The target is a thioredoxin-dependent peroxiredoxin from Actinomycetota, an enzyme that reduces peroxides. The site is a mostly helical patch of its surface, and the binder is a 125-residue nanobody (VHH).

Target sequence: MLQVGDRAPAFTLLDQKGNKWRLTEHKKKRIALFFYPKAGTGGCTEQAIGLRNLLPELTNVTVVGISADSPAKQAAWDEKHGFQFPLLSDPESKIAKKYGVFGPKKLYGREYEGITRSLFLISAAGRVERSWIKISPKATSIELASALEQLND

Starting nanobody: QVQLQESGGGLVQAGGSLRLSCTTSGFGFLLASLSWFRQAPGEEREFVGAIRVSDGSTDYADSVKGRFTISRDNAKNTFYLQMNSLKTEDTAVYYCAAKKKVNVEGRWFPVNRYWGQGTQVTVSS

Here is the predicted structure of the unmutated complex.
Amino acid sequence: MLQVGDRAPAFTLLDQKGNKWRLTEHKKKRIALFFYPKAGTGGCTEQAIGLRNLLPELTNVTVVGISADSPAKQAAWDEKHGFQFPLLSDPESKIAKKYGVFGPKKLYGREYEGITRSLFLISAAGRVERSWIKISPKATSIELASALEQLND
Amino acid sequence: QVQLQESGGGLVQAGGSLRLSCTTSGFGFLLASLSWFRQAPGEEREFVGAIRVSDGSTDYADSVKGRFTISRDNAKNTFYLQMNSLKTEDTAVYYCAAKKKVNVEGRWFPVNRYWGQGTQVTVSS
Repeated sequence: MLQVGDRAPAFTLLDQKGNKWRLTEHKKKRIALFFYPKAGTGGCTEQAIGLRNLLPELTNVTVVGISADSPAKQAAWDEKHGFQFPLLSDPESKIAKKYGVFGPKKLYGREYEGITRSLFLISAAGRVERSWIKISPKATSIELASALEQLND
Repeated sequence: QVQLQESGGGLVQAGGSLRLSCTTSGFGFLLASLSWFRQAPGEEREFVGAIRVSDGSTDYADSVKGRFTISRDNAKNTFYLQMNSLKTEDTAVYYCAAKKKVNVEGRWFPVNRYWGQGTQVTVSS
């Protein structure tokens, strides 16, 4: 299981514009990597809007999202809301599995498979500094801001 | 835009004193804190001290406690680092840095840090 202090699993995925986005090419800033179950849903949209609204105030952090949705679906969602950060397509959820945020889940006794909404803060050196599993949409921007306050010395 | 400008660096003999200034602009009420850092050649940047804008409280690295004092002149949007009893190991480029508050879901967080260009302090024996 991925733990704080571990090296963040490397990946290359397509963003919503069809360009390759490679984690190891972004070593100069912290990375706020969030996983969301499905582009276009109310909760995922609330989460991404919160990050969009915070983004202009983040000078040393790159925000990037991952879901199983196609680049085209991510692009349509981005077009509607103007998020201004990469939305990466992980169609087989291979990266979500490496991060430990995909698999069997229970909610009110029901079992299903999918992405658990989560946030990872990855250092410039490529290590996990913070992780939040089962984070709520509204809490995402709050927890990110709070963590950055604590980590900026 | 926000800006920070340091001044007051120079050459001073060990045992002497020097006052650095950091003039801030563009922050307004969003300025949460002002900090001083220093970096000697070949070393990582190290914390020197900070002042919280809301209540004026200060904190200092152990290596400078009792010798360095941070103060503020609100009328001039300027912060000072008074350095007394200087030692050769205080030789470094000194930077001021400010945290800017952001509003997230109705709460204020001091998350952005902005840096000046630095001013050289050289302490000779």

Numbering runs sequentially along each chain and follows no antibody scheme. On the target, the site comprises L54, E57, K138, S141, I142, A145, S146, L148 and E149 in helices, with T59 and D153 in loops. The starting nanobody meets it mainly through CDR3.

All structures and outcomes here are computed, and none is confirmed by experiment. Each trial makes one mutation in the reference, meaning the best design so far, which at first is the starting nanobody.

Trial 1 is V104L, and the variant's predicted grip on the target is looser than before. In the reference, V104 of CDR3 rests against the target's S141, I142 and A145. Leucine is also hydrophobic but reaches further, which may be too far for this stretch of helix. The variant cannot be placed reliably, so its own contacts are unknown, and valine stays.

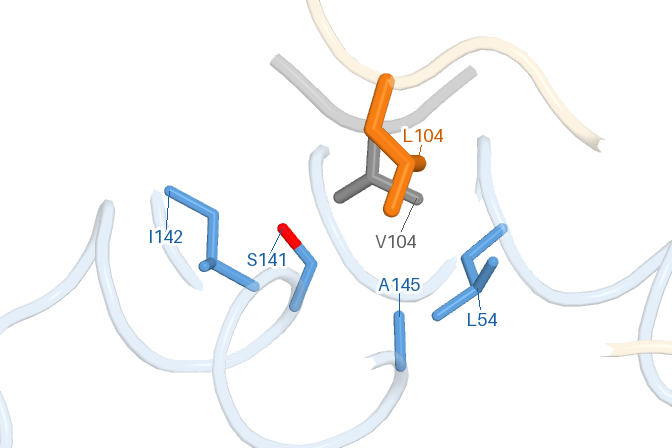
V104L laid onto the reference pose near target L54, S141, I142 and A145, with the old side chain gray, the new one orange and target residues blue. Each close-up shows one of several predicted models, with close polar atoms joined by dashes; a bond that most other predictions lack is treated as absent in the text.

If R113Y is made, as in trial 2, the binder is expected to bind the target worse. R113, late in CDR3, hydrogen-bonds to the backbone of target N152 and D153 and lies against D153. No dependable binding position emerges for the tyrosine variant. Losing a flexible, positively charged hydrogen-bond donor beside an acidic residue is a plausible cause, and arginine is kept.

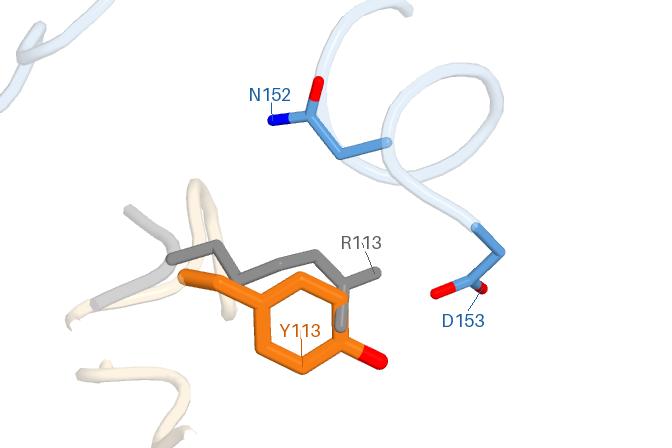
R113Y beside target N152 and D153.

With V102Y in trial 3, modelled binding to the target gets worse. The binder's V102, in CDR3, sits against target E57, which also forms a salt bridge with the binder's K100. A large aromatic ring might crowd that arrangement, although the variant's placement is too uncertain to show it. The reference is unchanged.

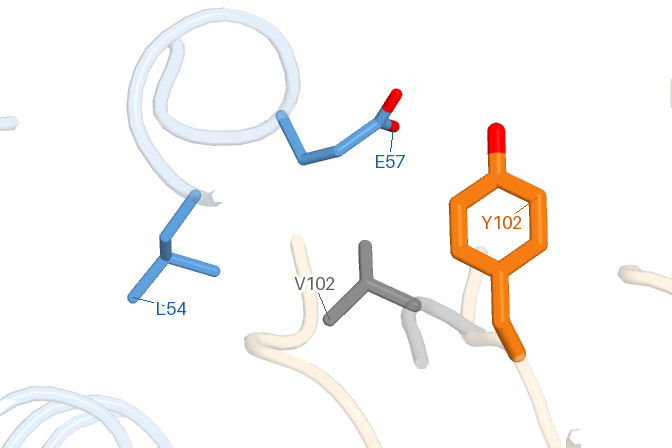
V102Y laid onto the reference pose, with target L54 and E57.

In trial 4, the V102H change decreases the binder's predicted affinity for the target. Histidine could in principle hydrogen-bond to target E57, which valine only rests against, but there is no trustworthy pose to support such a bond. Like tyrosine, it puts a ring where a compact side chain may fit more easily. Valine remains.

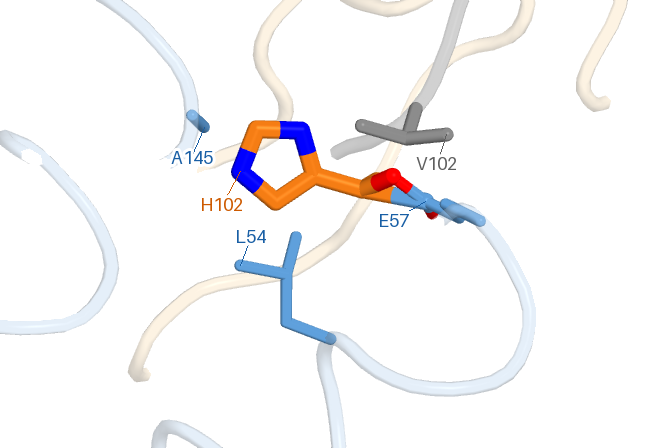
V102H with target L54, E57 and A145.

Trial 5, F109R, is computed to be affinity-reducing. F109 in CDR3 lays its ring over target A145 and S146, small residues that leave room for a flat side chain on the helix. Arginine might seem suited to the nearby target E149, but the variant has no well-defined binding position. The charge apparently does not make up for the lost ring, and the mutation is dropped.

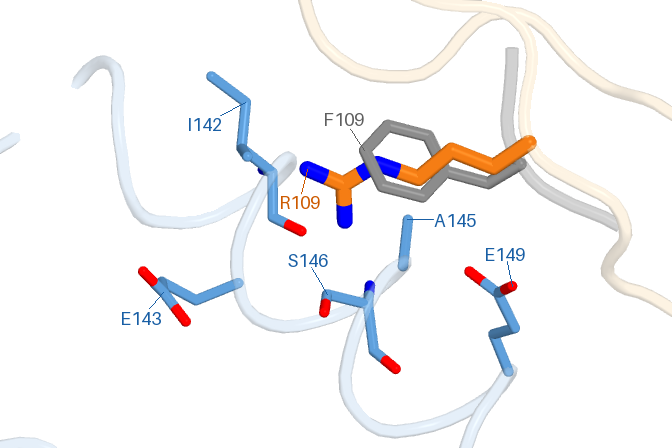
F109R laid onto the reference pose, with target I142, E143, A145, S146 and E149.

The F109D variant of trial 6 is predicted to bind the target worse. Aspartate removes the ring that covers target A145 and S146 and brings a negative charge near target E149. Either could hurt, and without a reliable pose the two cannot be separated. Phenylalanine stays.

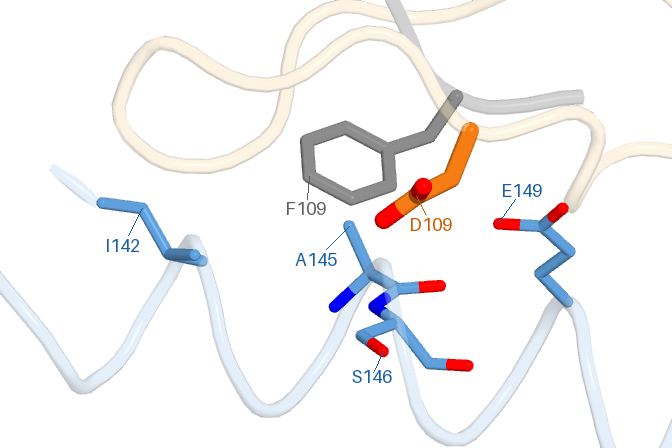
F109D laid onto the reference pose, with target I142, A145, S146 and E149.

Trial 7 makes F109Y, and the modelled grip on the target is looser than the reference's. This mutation preserves the ring that meets target A145 and S146 and adds only a hydroxyl, yet the variant's position on the target is unresolved. The hydroxyl may lack room or a hydrogen-bond partner, but the contacts do not settle the cause. It is not carried forward.

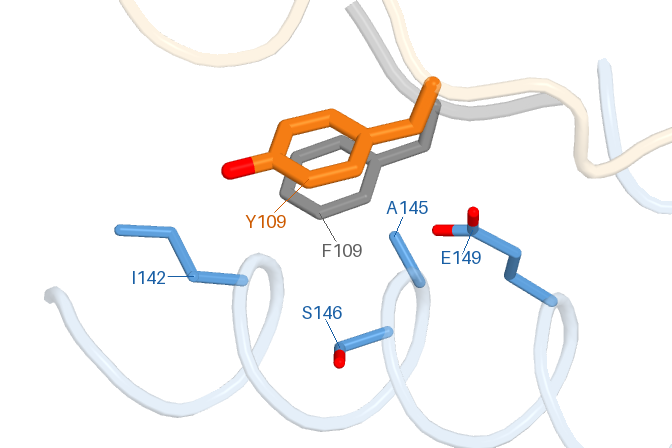
F109Y laid onto the reference pose, with target I142, A145, S146 and E149.

If N112S is made, as in trial 8, the binder is expected to bind the target far better. N112 in CDR3 touches target E57 and hydrogen-bonds to its backbone. Serine keeps the contact, but its hydrogen bond goes to the E57 side chain. A short hydroxyl donor suits a carboxylate, and its smaller size may let the loop settle more comfortably.

Elsewhere, the binder's V111 gains contact with target E149, while its R113 loses the hydrogen bond to the target's N152 backbone and its Y114 leaves target T59. The gain may therefore reflect a wider adjustment as well as the new bond. The N112S variant becomes the reference.

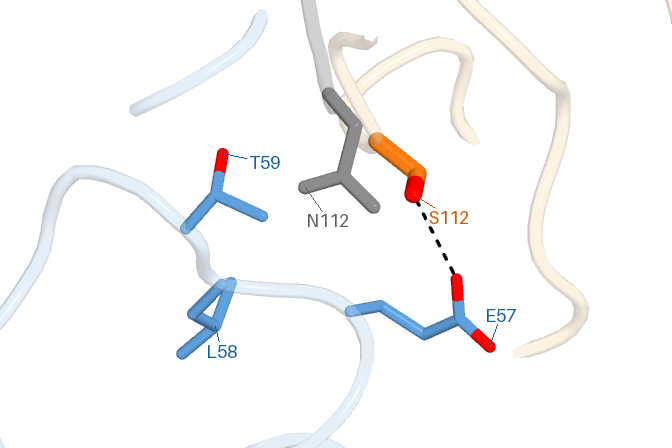
N112S with target E57, L58 and T59.

With R107Y in trial 9, predicted binding gets far worse than that of the new reference. R107 in CDR3 only grazes target I142, and the tyrosine variant cannot be positioned with any certainty. So slight a contact does not explain so large a loss, though an effect on loop shape or charge is possible. Arginine is retained.

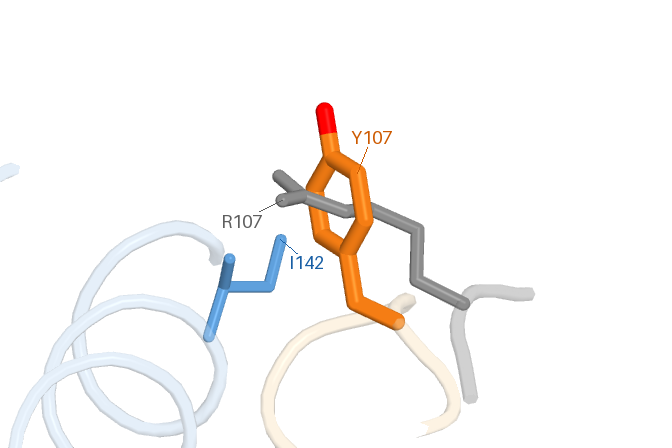
R107Y laid onto the reference pose, with target I142.

In trial 10, the V102N change greatly decreases the binder's computed affinity. Asparagine is close in size to the valine that lies against target E57, so bulk alone is unlikely to account for the results at this position. The new contacts are undetermined, but a preference for a compact, nonpolar, beta-branched residue would fit the tyrosine, histidine and asparagine results alike. The reference stands.

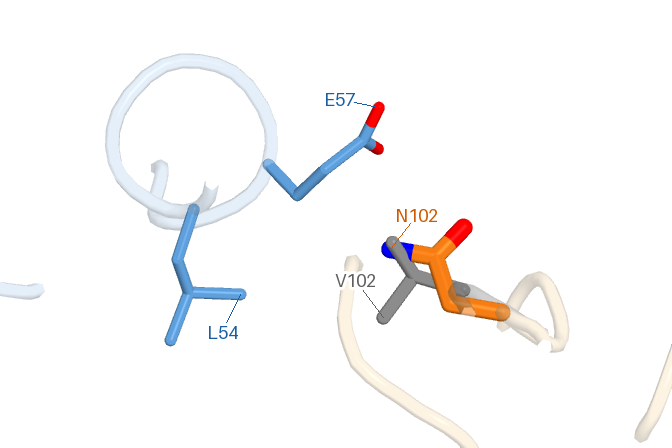
V102N laid onto the reference pose, with target L54 and E57.

Trial 11, V102H in the presence of S112, is predicted to be strongly affinity-reducing. Once more, valine's contact with target E57 gives way to a complex with no clear arrangement. The drop is larger than in trial 4, perhaps simply because the comparison is now with a better reference. S112 does not rescue the histidine, and valine stays.

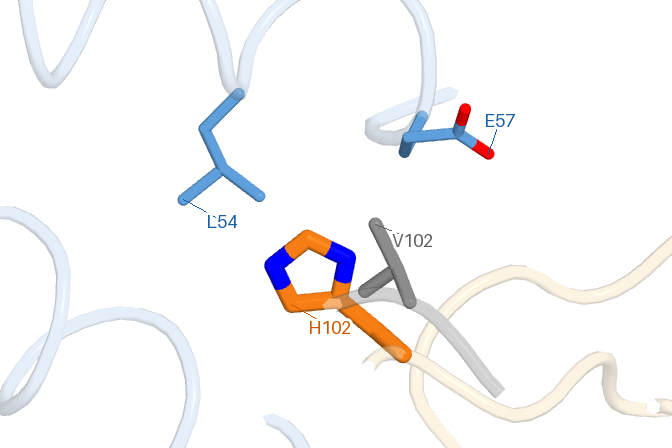
V102H laid onto the pose of the N112S reference, with target L54 and E57.

The F109T variant of trial 12 is expected to bind the target far worse. Threonine is small and polar, and probably cannot cover target A145 and S146 as the binder's phenylalanine does. The variant yields no credible pose, and F109 is kept.

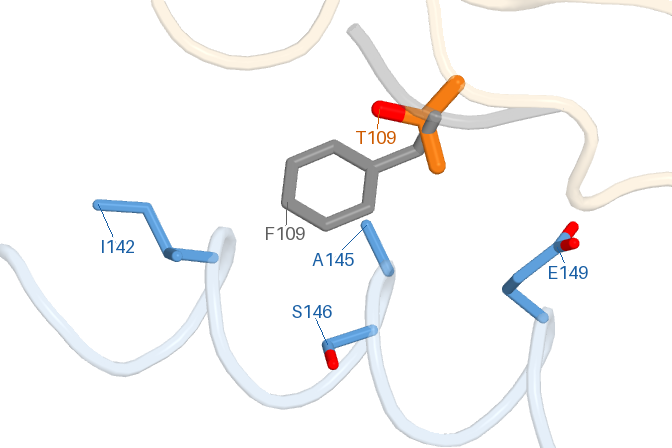
F109T with target I142, A145, S146 and E149.

Trial 13 is S112Y, and the computed grip on the target is much looser than before. The binder's serine touches and hydrogen-bonds to target E57, whereas tyrosine's placement is uncertain. Both side chains carry a hydroxyl, but tyrosine holds it beyond a bulky ring, probably too far out to make the same bond. Serine remains.

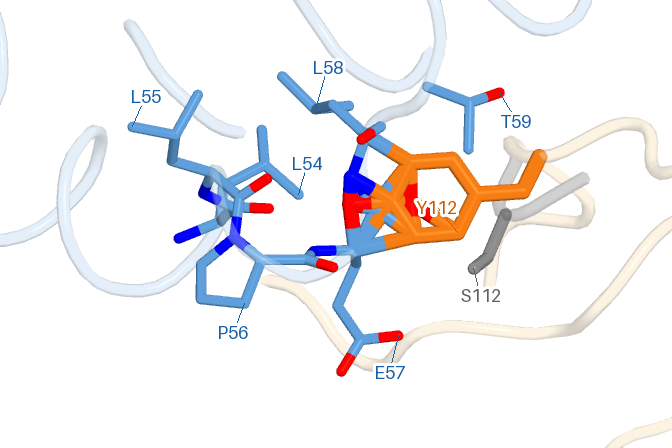
S112Y with target L54, L55, P56, E57, L58 and T59.

If V104W is made, as in trial 14, the binder is predicted to bind far worse. In this reference its V104 contacts target S141 and I142. Where tryptophan would lie is unclear, but as with leucine, there seems to be little room for a larger group. Valine stays.

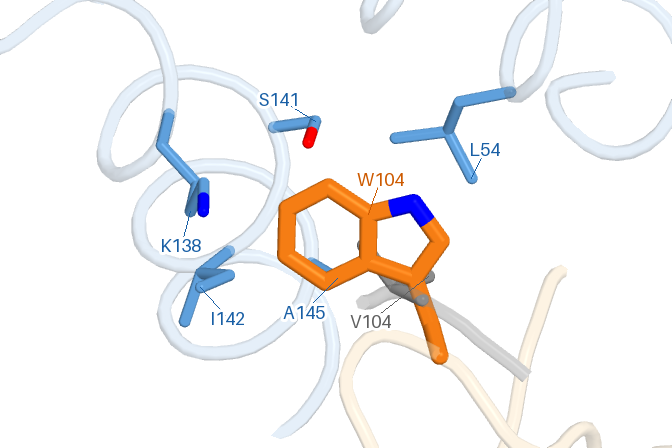
V104W laid onto the reference pose, with target L54, K138, S141, I142 and A145.

With V111I in trial 15, modelled binding gets better. V111 in CDR3 rests against target L148 and E149. Isoleucine keeps those contacts and also reaches target A145, as the binder's V104 now does too. The extra carbon plausibly fills a small hydrophobic gap while preserving beta-branching. V111I/N112S becomes the reference.

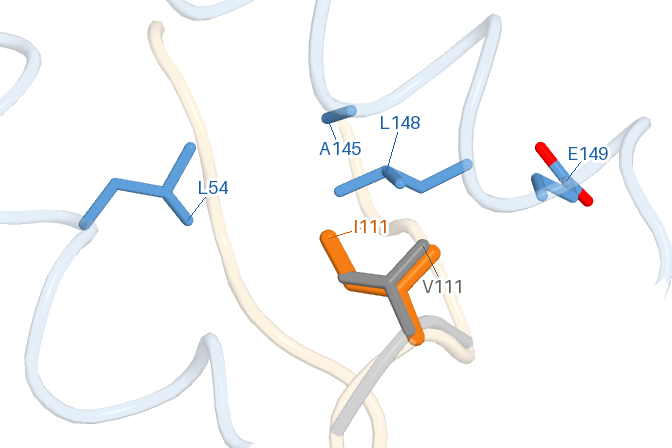
V111I with target L54, A145, L148 and E149.

In trial 16, the E105D change leaves predicted affinity about the same. E105 in CDR3 lies against target I142, while the shorter aspartate only brushes target K138 and I142. The binder's F109 gains contact with target I142 and its R113 gains a backbone hydrogen bond to target T59, which may compensate. The reference keeps glutamate.

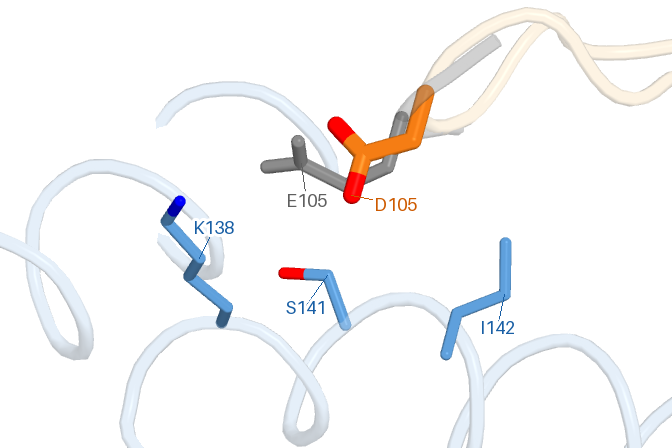
E105D with target K138, S141 and I142.

Trial 17, F109W, is computed to be affinity-reducing. Tryptophan still covers target A145 and S146 and extends to E149. The binder's V104 also reaches target L54, and its R113 adds a backbone hydrogen bond to target T59. These added contacts do not explain the loss, and phenylalanine stays.

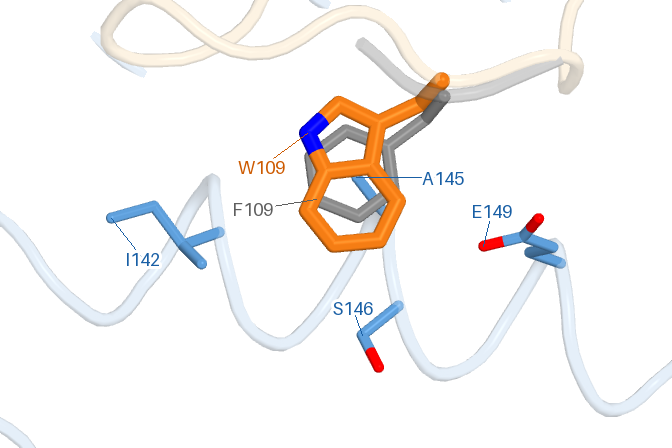
F109W with target I142, A145, S146 and E149.

The best design overall is V111I/N112S, which is predicted to bind far better than the start, with a moderately confident interface.

Final nanobody: QVQLQESGGGLVQAGGSLRLSCTTSGFGFLLASLSWFRQAPGEEREFVGAIRVSDGSTDYADSVKGRFTISRDNAKNTFYLQMNSLKTEDTAVYYCAAKKKVNVEGRWFPISRYWGQGTQVTVSS

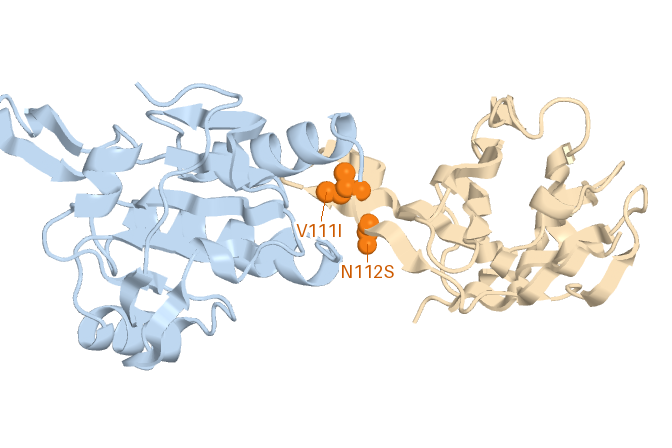
The final complex, with the target pale blue, the binder pale orange and the V111I/N112S side chains as orange spheres.

The predictions favor a CDR3 that lays closely fitted nonpolar side chains along the target helix from S141 to E149: valine at binder position 104, phenylalanine at 109 and isoleucine at 111, alongside the untested P110. Around target E57, they favor a compact valine at 102 and a short hydrogen-bond donor, serine, at 112. The binder's K100, also untested, and R113 form salt bridges with target E57 and D153 respectively. Binder position 105 accepts either acidic residue. The predictions argue against larger residues at 104, rings or polar groups at 102, tyrosine at 107, 112 or 113, and every replacement tried for F109, including the other aromatics.